Changing an antibody Fv against a DUF4177 protein

The target was a DUF4177 domain-containing protein from a Chloroflexota bacterium.

Target sequence, possibly a single domain: MRWEYRAVPLWPRLGNDADAMNDTGDVTGLLNALGADGWELVAVEWLEEADAPGGRVLTGFMKRPAG

Starting Fv, numbered sequentially along each chain: VH: QVQLQQPGAELVKPGASVKLSCKASGYTDDISFMHWVKQRPGRGLEWIGRILVQIEKTAYNEKFKSKATLQVDKPSSTAYMQLSSLTSEDSAVYYCARQIHTPGGSLDYWGQGTTLTVSS VL: QAVVTQESALTTSPGETVTLTCRSSTGAVTDKTYVNWVQEKPDHLFTGLIGGIRTRTPGVPARFSGSLIGDKAALTITGGQTEDEAIYFCALEYSKYWVFGGGTKLTVL

Predicted structure:
Amino acid sequence: MRWEYRAVPLWPRLGNDADAMNDTGDVTGLLNALGADGWELVAVEWLEEADAPGGRVLTGFMKRPAG
Amino acid sequence: QVQLQQPGAELVKPGASVKLSCKASGYTDDISFMHWVKQRPGRGLEWIGRILVQIEKTAYNEKFKSKATLQVDKPSSTAYMQLSSLTSEDSAVYYCARQIHTPGGSLDYWGQGTTLTVSS
Amino acid sequence: QAVVTQESALTTSPGETVTLTCRSSTGAVTDKTYVNWVQEKPDHLFTGLIGGIRTRTPGVPARFSGSLIGDKAALTITGGQTEDEAIYFCALEYSKYWVFGGGTKLTVL
Repeated sequence: MRWEYRAVPLWPRLGNDADAMNDTGDVTGLLNALGADGWELVAVEWLEEADAPGGRVLTGFMKRPAG
Repeated sequence: QVQLQQPGAELVKPGASVKLSCKASGYTDDISFMHWVKQRPGRGLEWIGRILVQIEKTAYNEKFKSKATLQVDKPSSTAYMQLSSLTSEDSAVYYCARQIHTPGGSLDYWGQGTTLTVSS
Repeated sequence: QAVVTQESALTTSPGETVTLTCRSSTGAVTDKTYVNWVQEKPDHLFTGLIGGIRTRTPGVPARFSGSLIGDKAALTITGGQTEDEAIYFCALEYSKYWVFGGGTKLTVL
């Protein structure tokens, strides 16, 4: 089995006010939309991102069957 | 490249509703918001709301919550804003603007605006 | 509701550096604040310049940079050009809503 991978920003903002926008319903909805296109969530990590306010972005690593 | 197409003008009577369109072309696979912005002379820009296209999740400026309804039609790549119970205060230019869902995403592409005139 | 304040007008000359500012009525603009800068040229021609405070939109000239200066967001044009004559808006995200500033009219003489 070959796999296609994708990293997806789950939260474009960081900090204490980030929770006011990114309730679990918003992340769930995005993951369900990706799932409808065949993507499976493998891992979630905070990645350093110098261009993000607060310097980090919550990132979902996704996979789906290639081809 | 991404382009956002809006009708140039709409003329409507007070009390009616109107549905403004914003058709995106120049396809990308990006997760994105579509924002709507009101401009009146001397009043600058007012943010109306946004819709996260992929999940159709909306957020509204409280001032516009009972006035505006945002929708998308994903197959046609078209965003819509319906304005209800129109008054002369709703006469303005209305823009759609795209924002990629990324940490540094800007309002990168704008439509040229629809001029809405509410007149009896 | 929050008010976002910008200089109403600034004048500069070709080759000069000019800085536009964006102040929030609710407190300091911090590195956790989403800031957008947008350019309006004649005939309602809007272009996004900066997102997230510092991130240039792809294709925007390097002379445009975003930053924080004290408690304000700033847009700096280093070596301004005549085509930079425009109205510049900032927008700040407050929880789940956005507020635009009144815009700065930049004249390049």

All structures and outcomes here were predicted by computation, not measured.

The first step combined light-chain Tyr34Glu and Thr55Ile. Between this variant and the starting design, neither was the better predicted binder. Glu34 still lay against target Pro53 but lost the tyrosine's packing and backbone hydrogen bonds with Pro12 and Arg13. Ile55 replaced a hydrogen bond to target Asp51 with packing. The contacts did not explain why these losses were tolerated, and the starting design remained the current lead.

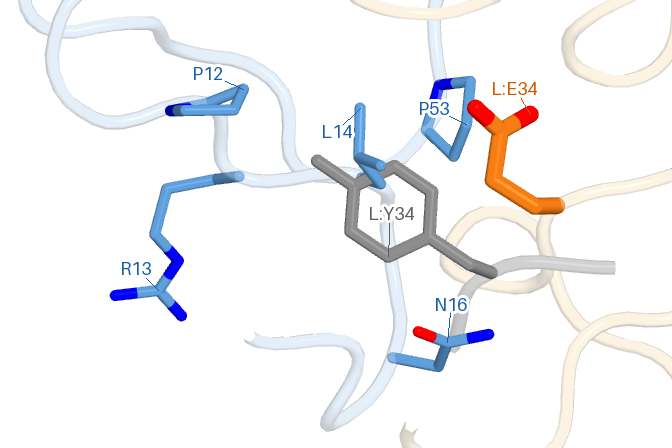
Light-chain Tyr34Glu, old side chain gray and new orange, with target Pro12, Arg13 and Pro53 in blue. Each close-up shows one of several predicted models, with close polar atoms joined by dashes; some don't hold up in repeat predictions, and the text doesn't count them.

Next came heavy-chain Phe33Tyr with light-chain Asp31Thr, which outperformed the current lead in predicted binding. Tyr33 only grazed target Met21, where phenylalanine had packed, and Thr31 lost a backbone hydrogen bond to target Gly54. However, light-chain Arg54 gained a salt bridge with target Asp51. Removing a negative charge near that acidic loop may have helped, though neither change was isolated. Both were kept.

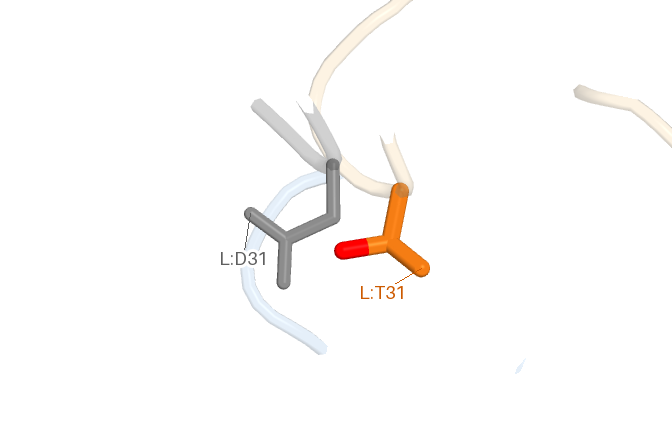
Light-chain Asp31Thr, with no target residue near enough to draw.

Heavy-chain Tyr33Arg, Thr102Ile and Pro103Leu together were predicted to be a large setback. Pro103 had nestled against target Pro12, Glu49, Ala52 and Val57, while the other two made only glancing contact. The variant could not be placed reliably on the target, so the cause remained unclear.

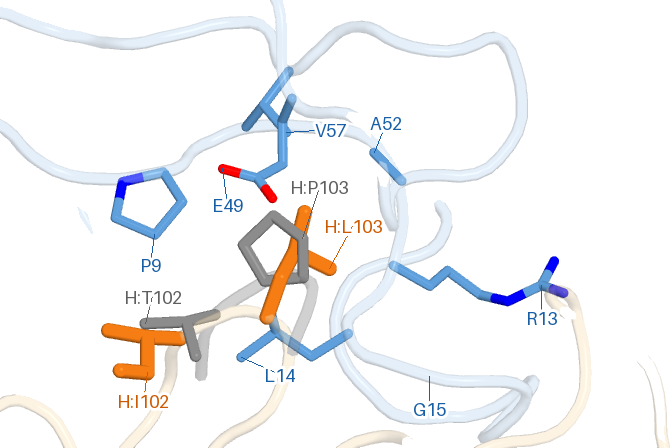
Heavy-chain Pro103Leu and Thr102Ile with target Pro9, Glu49, Ala52 and Val57.

Against a variant with heavy-chain Asp29Arg and Asp30Gly, the current lead was the better predicted binder. Asp29 had held target Arg6 through a salt bridge and a backbone hydrogen bond. Arg29 paired with target Asp37 instead but approached the like charge of Arg64, while position 30 stayed marginal. The binder shifted, and heavy-chain His101 and Pro103 lost packing, which may have added to the cost.

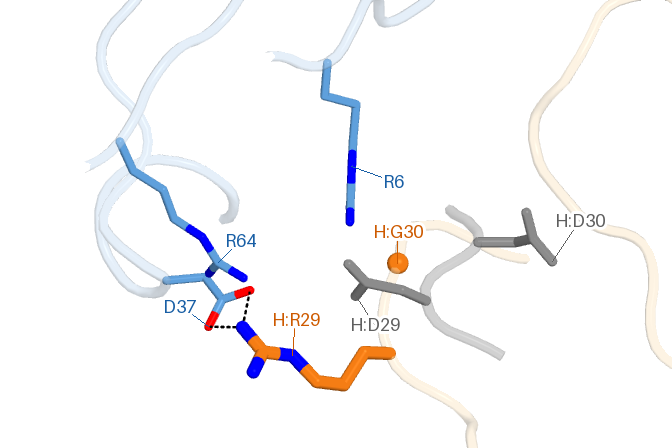
Heavy-chain Asp29Arg and Asp30Gly with target Arg6, Asp37 and Arg64.

Carrying heavy-chain Pro103Ser, the binder roughly matched the current lead in predicted binding. Serine kept contact with target Glu49 and Ala52 while giving up Pro12 and Val57, suggesting that the proline ring was dispensable. The change was not kept.

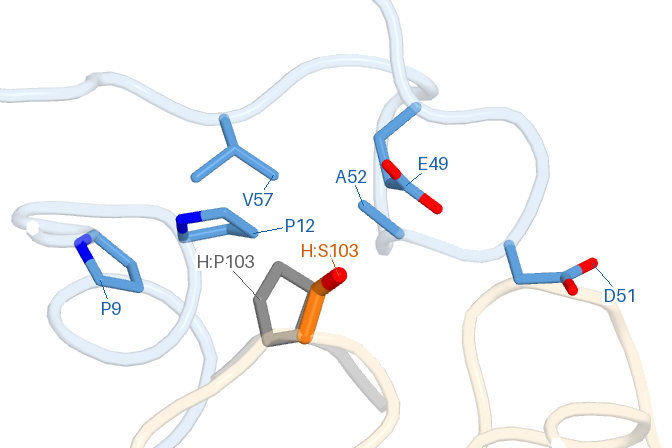
Heavy-chain Pro103Ser with target Pro12, Glu49, Ala52 and Val57.

Heavy-chain Ile31Asp with light-chain Tyr34Arg was computed to be a severe setback. Ile31 had rested on target Leu30 and Leu34, while Tyr34 had hydrogen-bonded to the target's Pro12 backbone and packed against Arg13 and Pro53. No trustworthy model of the new complex emerged. Burying charges against nonpolar surfaces is costly and was a plausible cause, but either change could have been responsible.

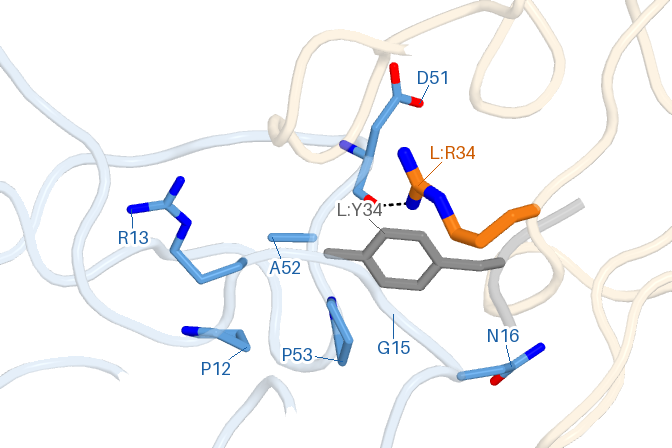
Light-chain Tyr34Arg with target Pro12, Arg13 and Pro53.

Of the current lead and the light-chain Thr33Asn variant, the better predicted binder was the variant. Neither residue touched the target consistently, so the effect was probably indirect. The binder repositioned: heavy-chain Tyr33 gained a hydrogen bond to the target's Leu14 backbone, and light-chain Thr31 settled against target Asp51 and Ala52, although some packing around Pro12 and Arg13 disappeared. Asn33 was carried forward.

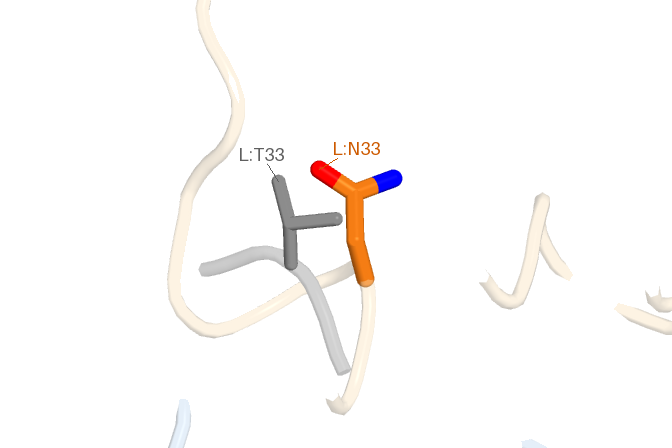
Light-chain Thr33Asn, with the old binder laid onto the new pose and no target residue close enough to draw.

With light-chain Lys96Asn, modelled binding was about level with the current lead. Asparagine packed against target Asn16, which lysine had only brushed. Losing the heavy-chain Tyr33 hydrogen bond and some heavy-chain Ile31 packing may have offset that gain. Lys96 stayed.

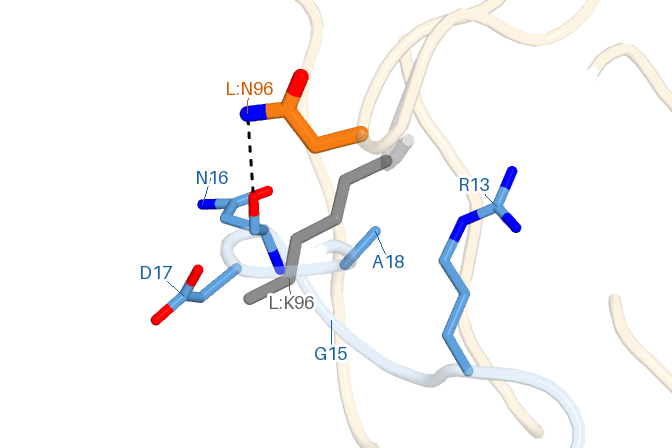
Light-chain Lys96Asn with target Gly15, Asn16 and Asp17.

Light-chain Ile53Trp with Thr55Ile was a predicted setback. The bulky tryptophan engaged target Asp51 no more than isoleucine had. Ile55 moved into contact with that aspartate, but its side chain offered no polar partner. Light-chain Thr31 also lost its packing against target Asp51 and Ala52, a possible source of the decline.

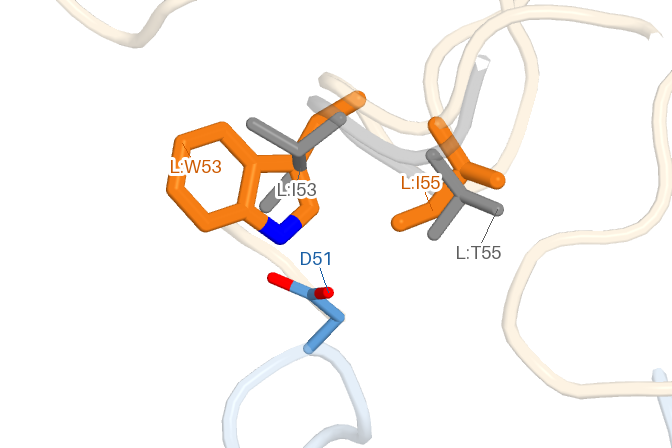
Light-chain Thr55Ile and Ile53Trp with target Asp51.

Between the current lead and light-chain Gly52Pro, the prediction favored the current lead. Both residues merely skimmed target Asp51, but heavy-chain Pro103 and light-chain Thr31 lost their packing against target Ala52. Proline restricts the backbone far more than glycine and may have distorted the neighboring loops.

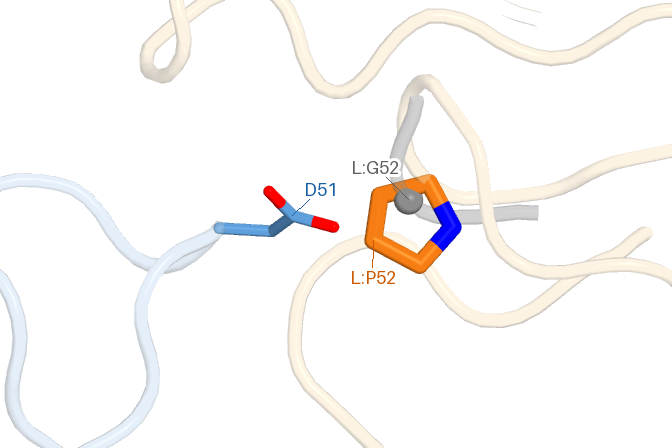
Light-chain Gly52Pro with target Asp51.

Light-chain Tyr34Glu, now tried alone, underperformed the current lead in predicted binding. Glutamate kept contact with target Pro53 and added a salt bridge to Arg13, yet light-chain Thr31 lost packing and heavy-chain Tyr33 lost its hydrogen bond. Since the same change had been tolerated in the first step, its cost apparently depended on the surrounding design.

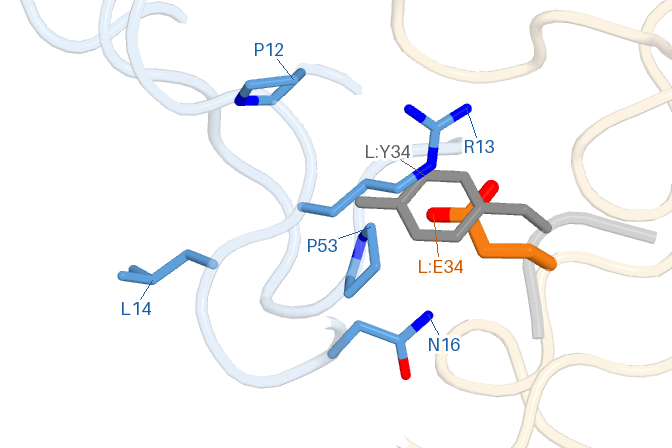
Light-chain Tyr34Glu with target Pro12, Arg13 and Pro53.

Heavy-chain His101Leu with light-chain Thr31Asp was expected to be a setback. Leucine packed against target Arg13 and Leu14 but lacked histidine's hydrogen bond to the Pro9 backbone. The restored Asp31 lost threonine's contacts with target Asp51, Ala52 and Pro53, perhaps through charge repulsion. The two effects could not be separated.

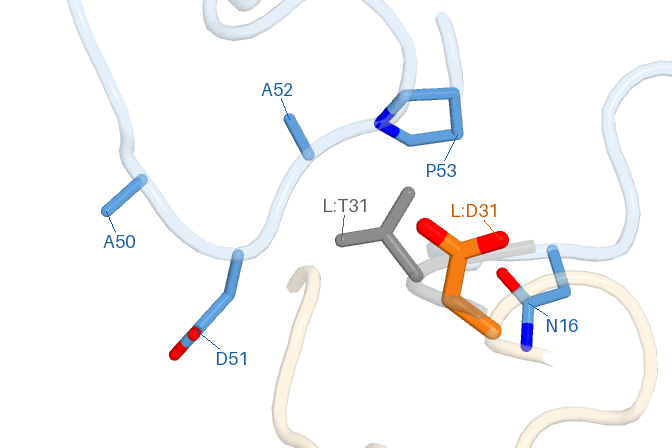
Light-chain Thr31Asp with target Asp51, Ala52 and Pro53.

When heavy-chain Ile100Leu with light-chain Thr55Lys was compared with the current lead, neither design was predicted to bind better. Position 100 remained out of steady contact, and Lys55 formed no salt bridge with target Asp51, which threonine had grazed. Elsewhere, heavy-chain Lys57 gained one with target Asp23 as other contacts lapsed. Neither change was retained.

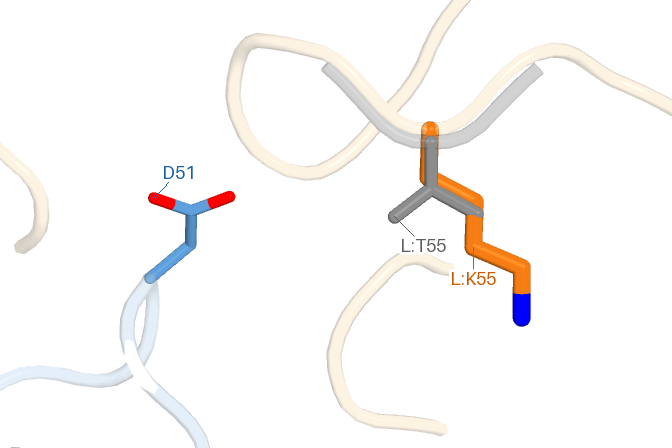
Light-chain Thr55Lys with target Asp51.

The binder carrying heavy-chain Arg50Gln and Ile55Tyr fell behind the current lead in modelled binding. Tyr55 covered target Asp26, Gly29 and Leu30 just as isoleucine had, and position 50 hardly met the target either way. The contacts left this result unexplained.

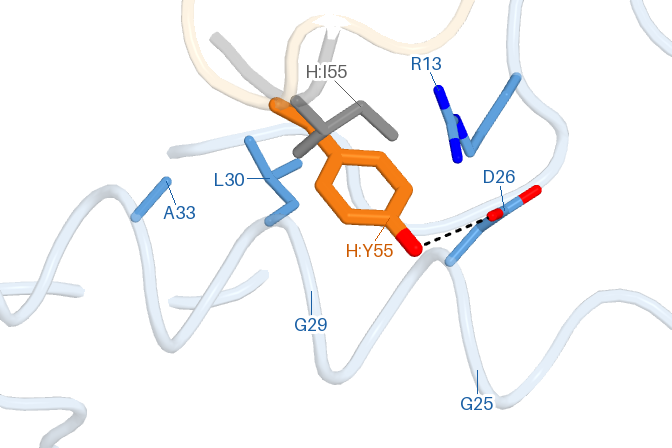
Heavy-chain Ile55Tyr with target Asp26, Gly29 and Leu30.

Heavy-chain Leu52Phe with light-chain Arg54Ser and Trp98Ser was a predicted improvement. Where leucine had made no lasting contact, the larger Phe52 reached the nonpolar target residues Leu14 and Leu30. Ser54 exchanged arginine's salt bridge with target Asp51 for hydrogen bonds. Position 98 had no steady contact before or after, while heavy-chain Gln99 gained a hydrogen bond to target Arg13. All three changes were kept, with no way to apportion the credit.

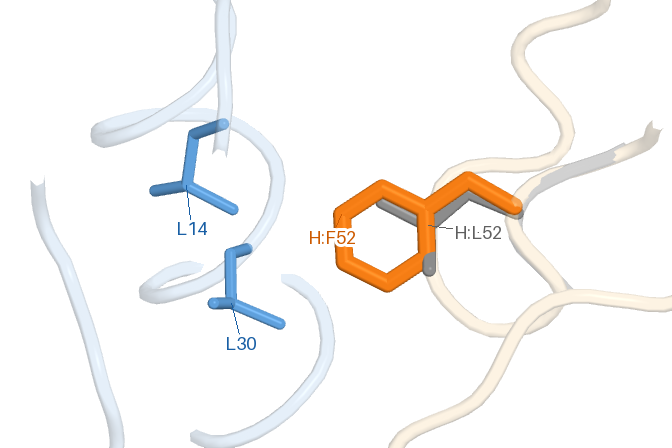
Heavy-chain Leu52Phe with target Leu14 and Leu30.

Of the current lead and heavy-chain His101Val, neither was the better predicted binder. Valine kept packing against target Arg13 but lost Leu14 and Pro9, including the hydrogen bond. New contacts from heavy-chain Tyr33 and Arg50 to target Leu14 may have compensated. The current lead stood.

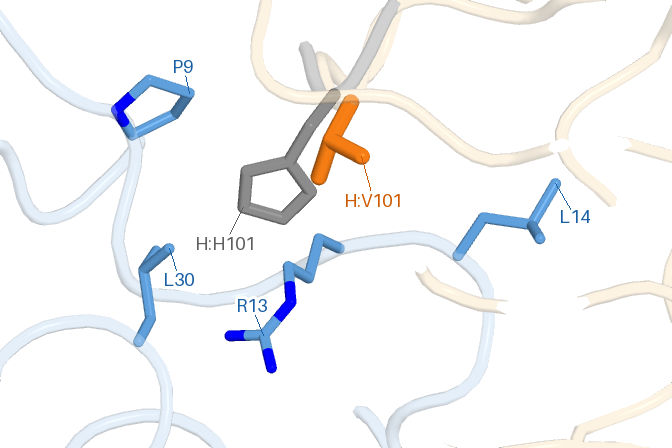
Heavy-chain His101Val with target Pro9, Arg13 and Leu14.

Heavy-chain Arg50Tyr approximately matched the current lead in computed binding. Arginine had lacked a stable contact, whereas tyrosine hydrogen-bonded to the target's Leu14 backbone. Heavy-chain Gln54 meanwhile lost its packing against target Leu30, possibly cancelling the benefit. Arg50 stayed.

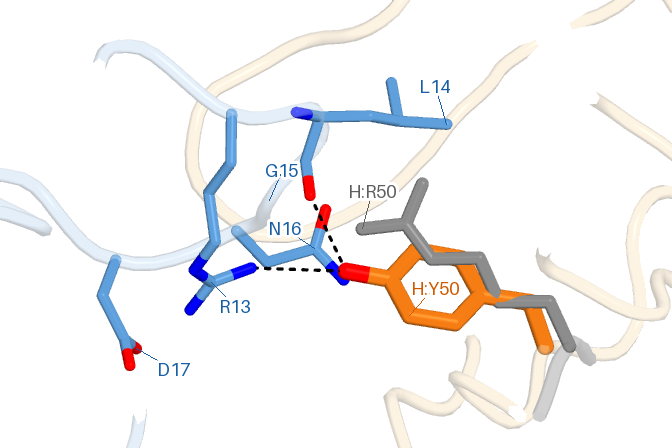
Heavy-chain Arg50Tyr with target Arg13, Leu14 and Gly15.

Heavy-chain Thr58Pro with His101Tyr was predicted to be an improvement. Histidine had bonded to the target's Pro9 backbone and packed against Pro9, Arg13 and Leu14. The longer tyrosine bonded to the Leu10 backbone and lay against Pro9, Pro12 and Leu30, a nonpolar patch suited to an aromatic ring. Position 58 made no steady contact, but heavy-chain Trp47 and Arg50 gained packing against target Met21, so an indirect contribution from proline remained possible. Both changes were kept.

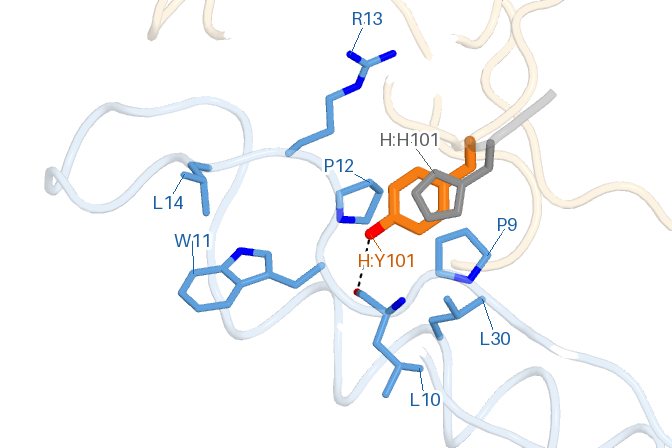
Heavy-chain His101Tyr with target Pro9, Leu10, Pro12 and Leu30.

This was the best design overall, predicted to bind far better than the start, with a confidently modelled interface. It carried heavy-chain Phe33Tyr, Leu52Phe, Thr58Pro and His101Tyr, and light-chain Asp31Thr, Thr33Asn, Arg54Ser and Trp98Ser.

Final sequence: VH: QVQLQQPGAELVKPGASVKLSCKASGYTDDISYMHWVKQRPGRGLEWIGRIFVQIEKPAYNEKFKSKATLQVDKPSSTAYMQLSSLTSEDSAVYYCARQIYTPGGSLDYWGQGTTLTVSS VL: QAVVTQESALTTSPGETVTLTCRSSTGAVTTKNYVNWVQEKPDHLFTGLIGGISTRTPGVPARFSGSLIGDKAALTITGGQTEDEAIYFCALEYSKYSVFGGGTKLTVL

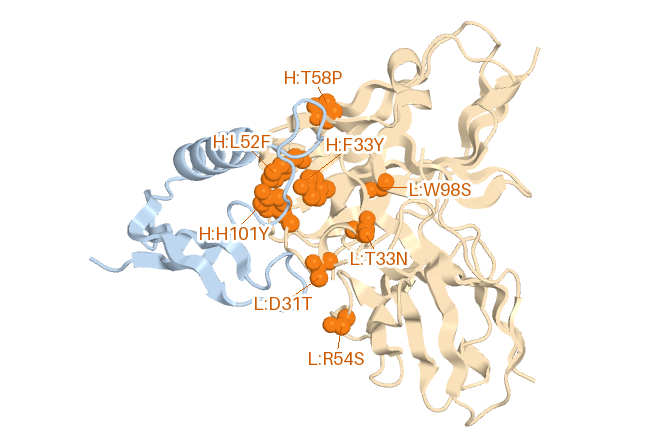
The final complex, target pale blue and binder pale orange, with side chains that differ from the start as orange spheres.

The predictions favored nonpolar coverage around target Leu30, supplied by heavy-chain Ile31 and Ile55 and the aromatic rings of Phe52 and Tyr101. Complementary charges accompanied it: heavy-chain Asp29 met target Arg6, heavy-chain Lys57 met target Asp23 and Asp26, and light-chain Glu93 met target Arg13. Along the target loop from Asp51 to Pro53, the favored design used small, neutral, polar residues, namely light-chain Thr31, Ser54 and Thr55. Light-chain Tyr34 spanned target Pro12 and Pro53, while heavy-chain position 103 accepted a compact proline or serine.

The predictions disfavored proline at light-chain position 52 and offered no reward for charge at light-chain position 34. With less certainty, because the changes came in groups, they also argued against aspartate at position 31 of either chain, charge reversal at heavy-chain position 29, and extra nonpolar bulk beside target Asp51. An added salt bridge or hydrogen bond did not by itself ensure better predicted binding, so each had to be weighed against what the rest of the interface gave up.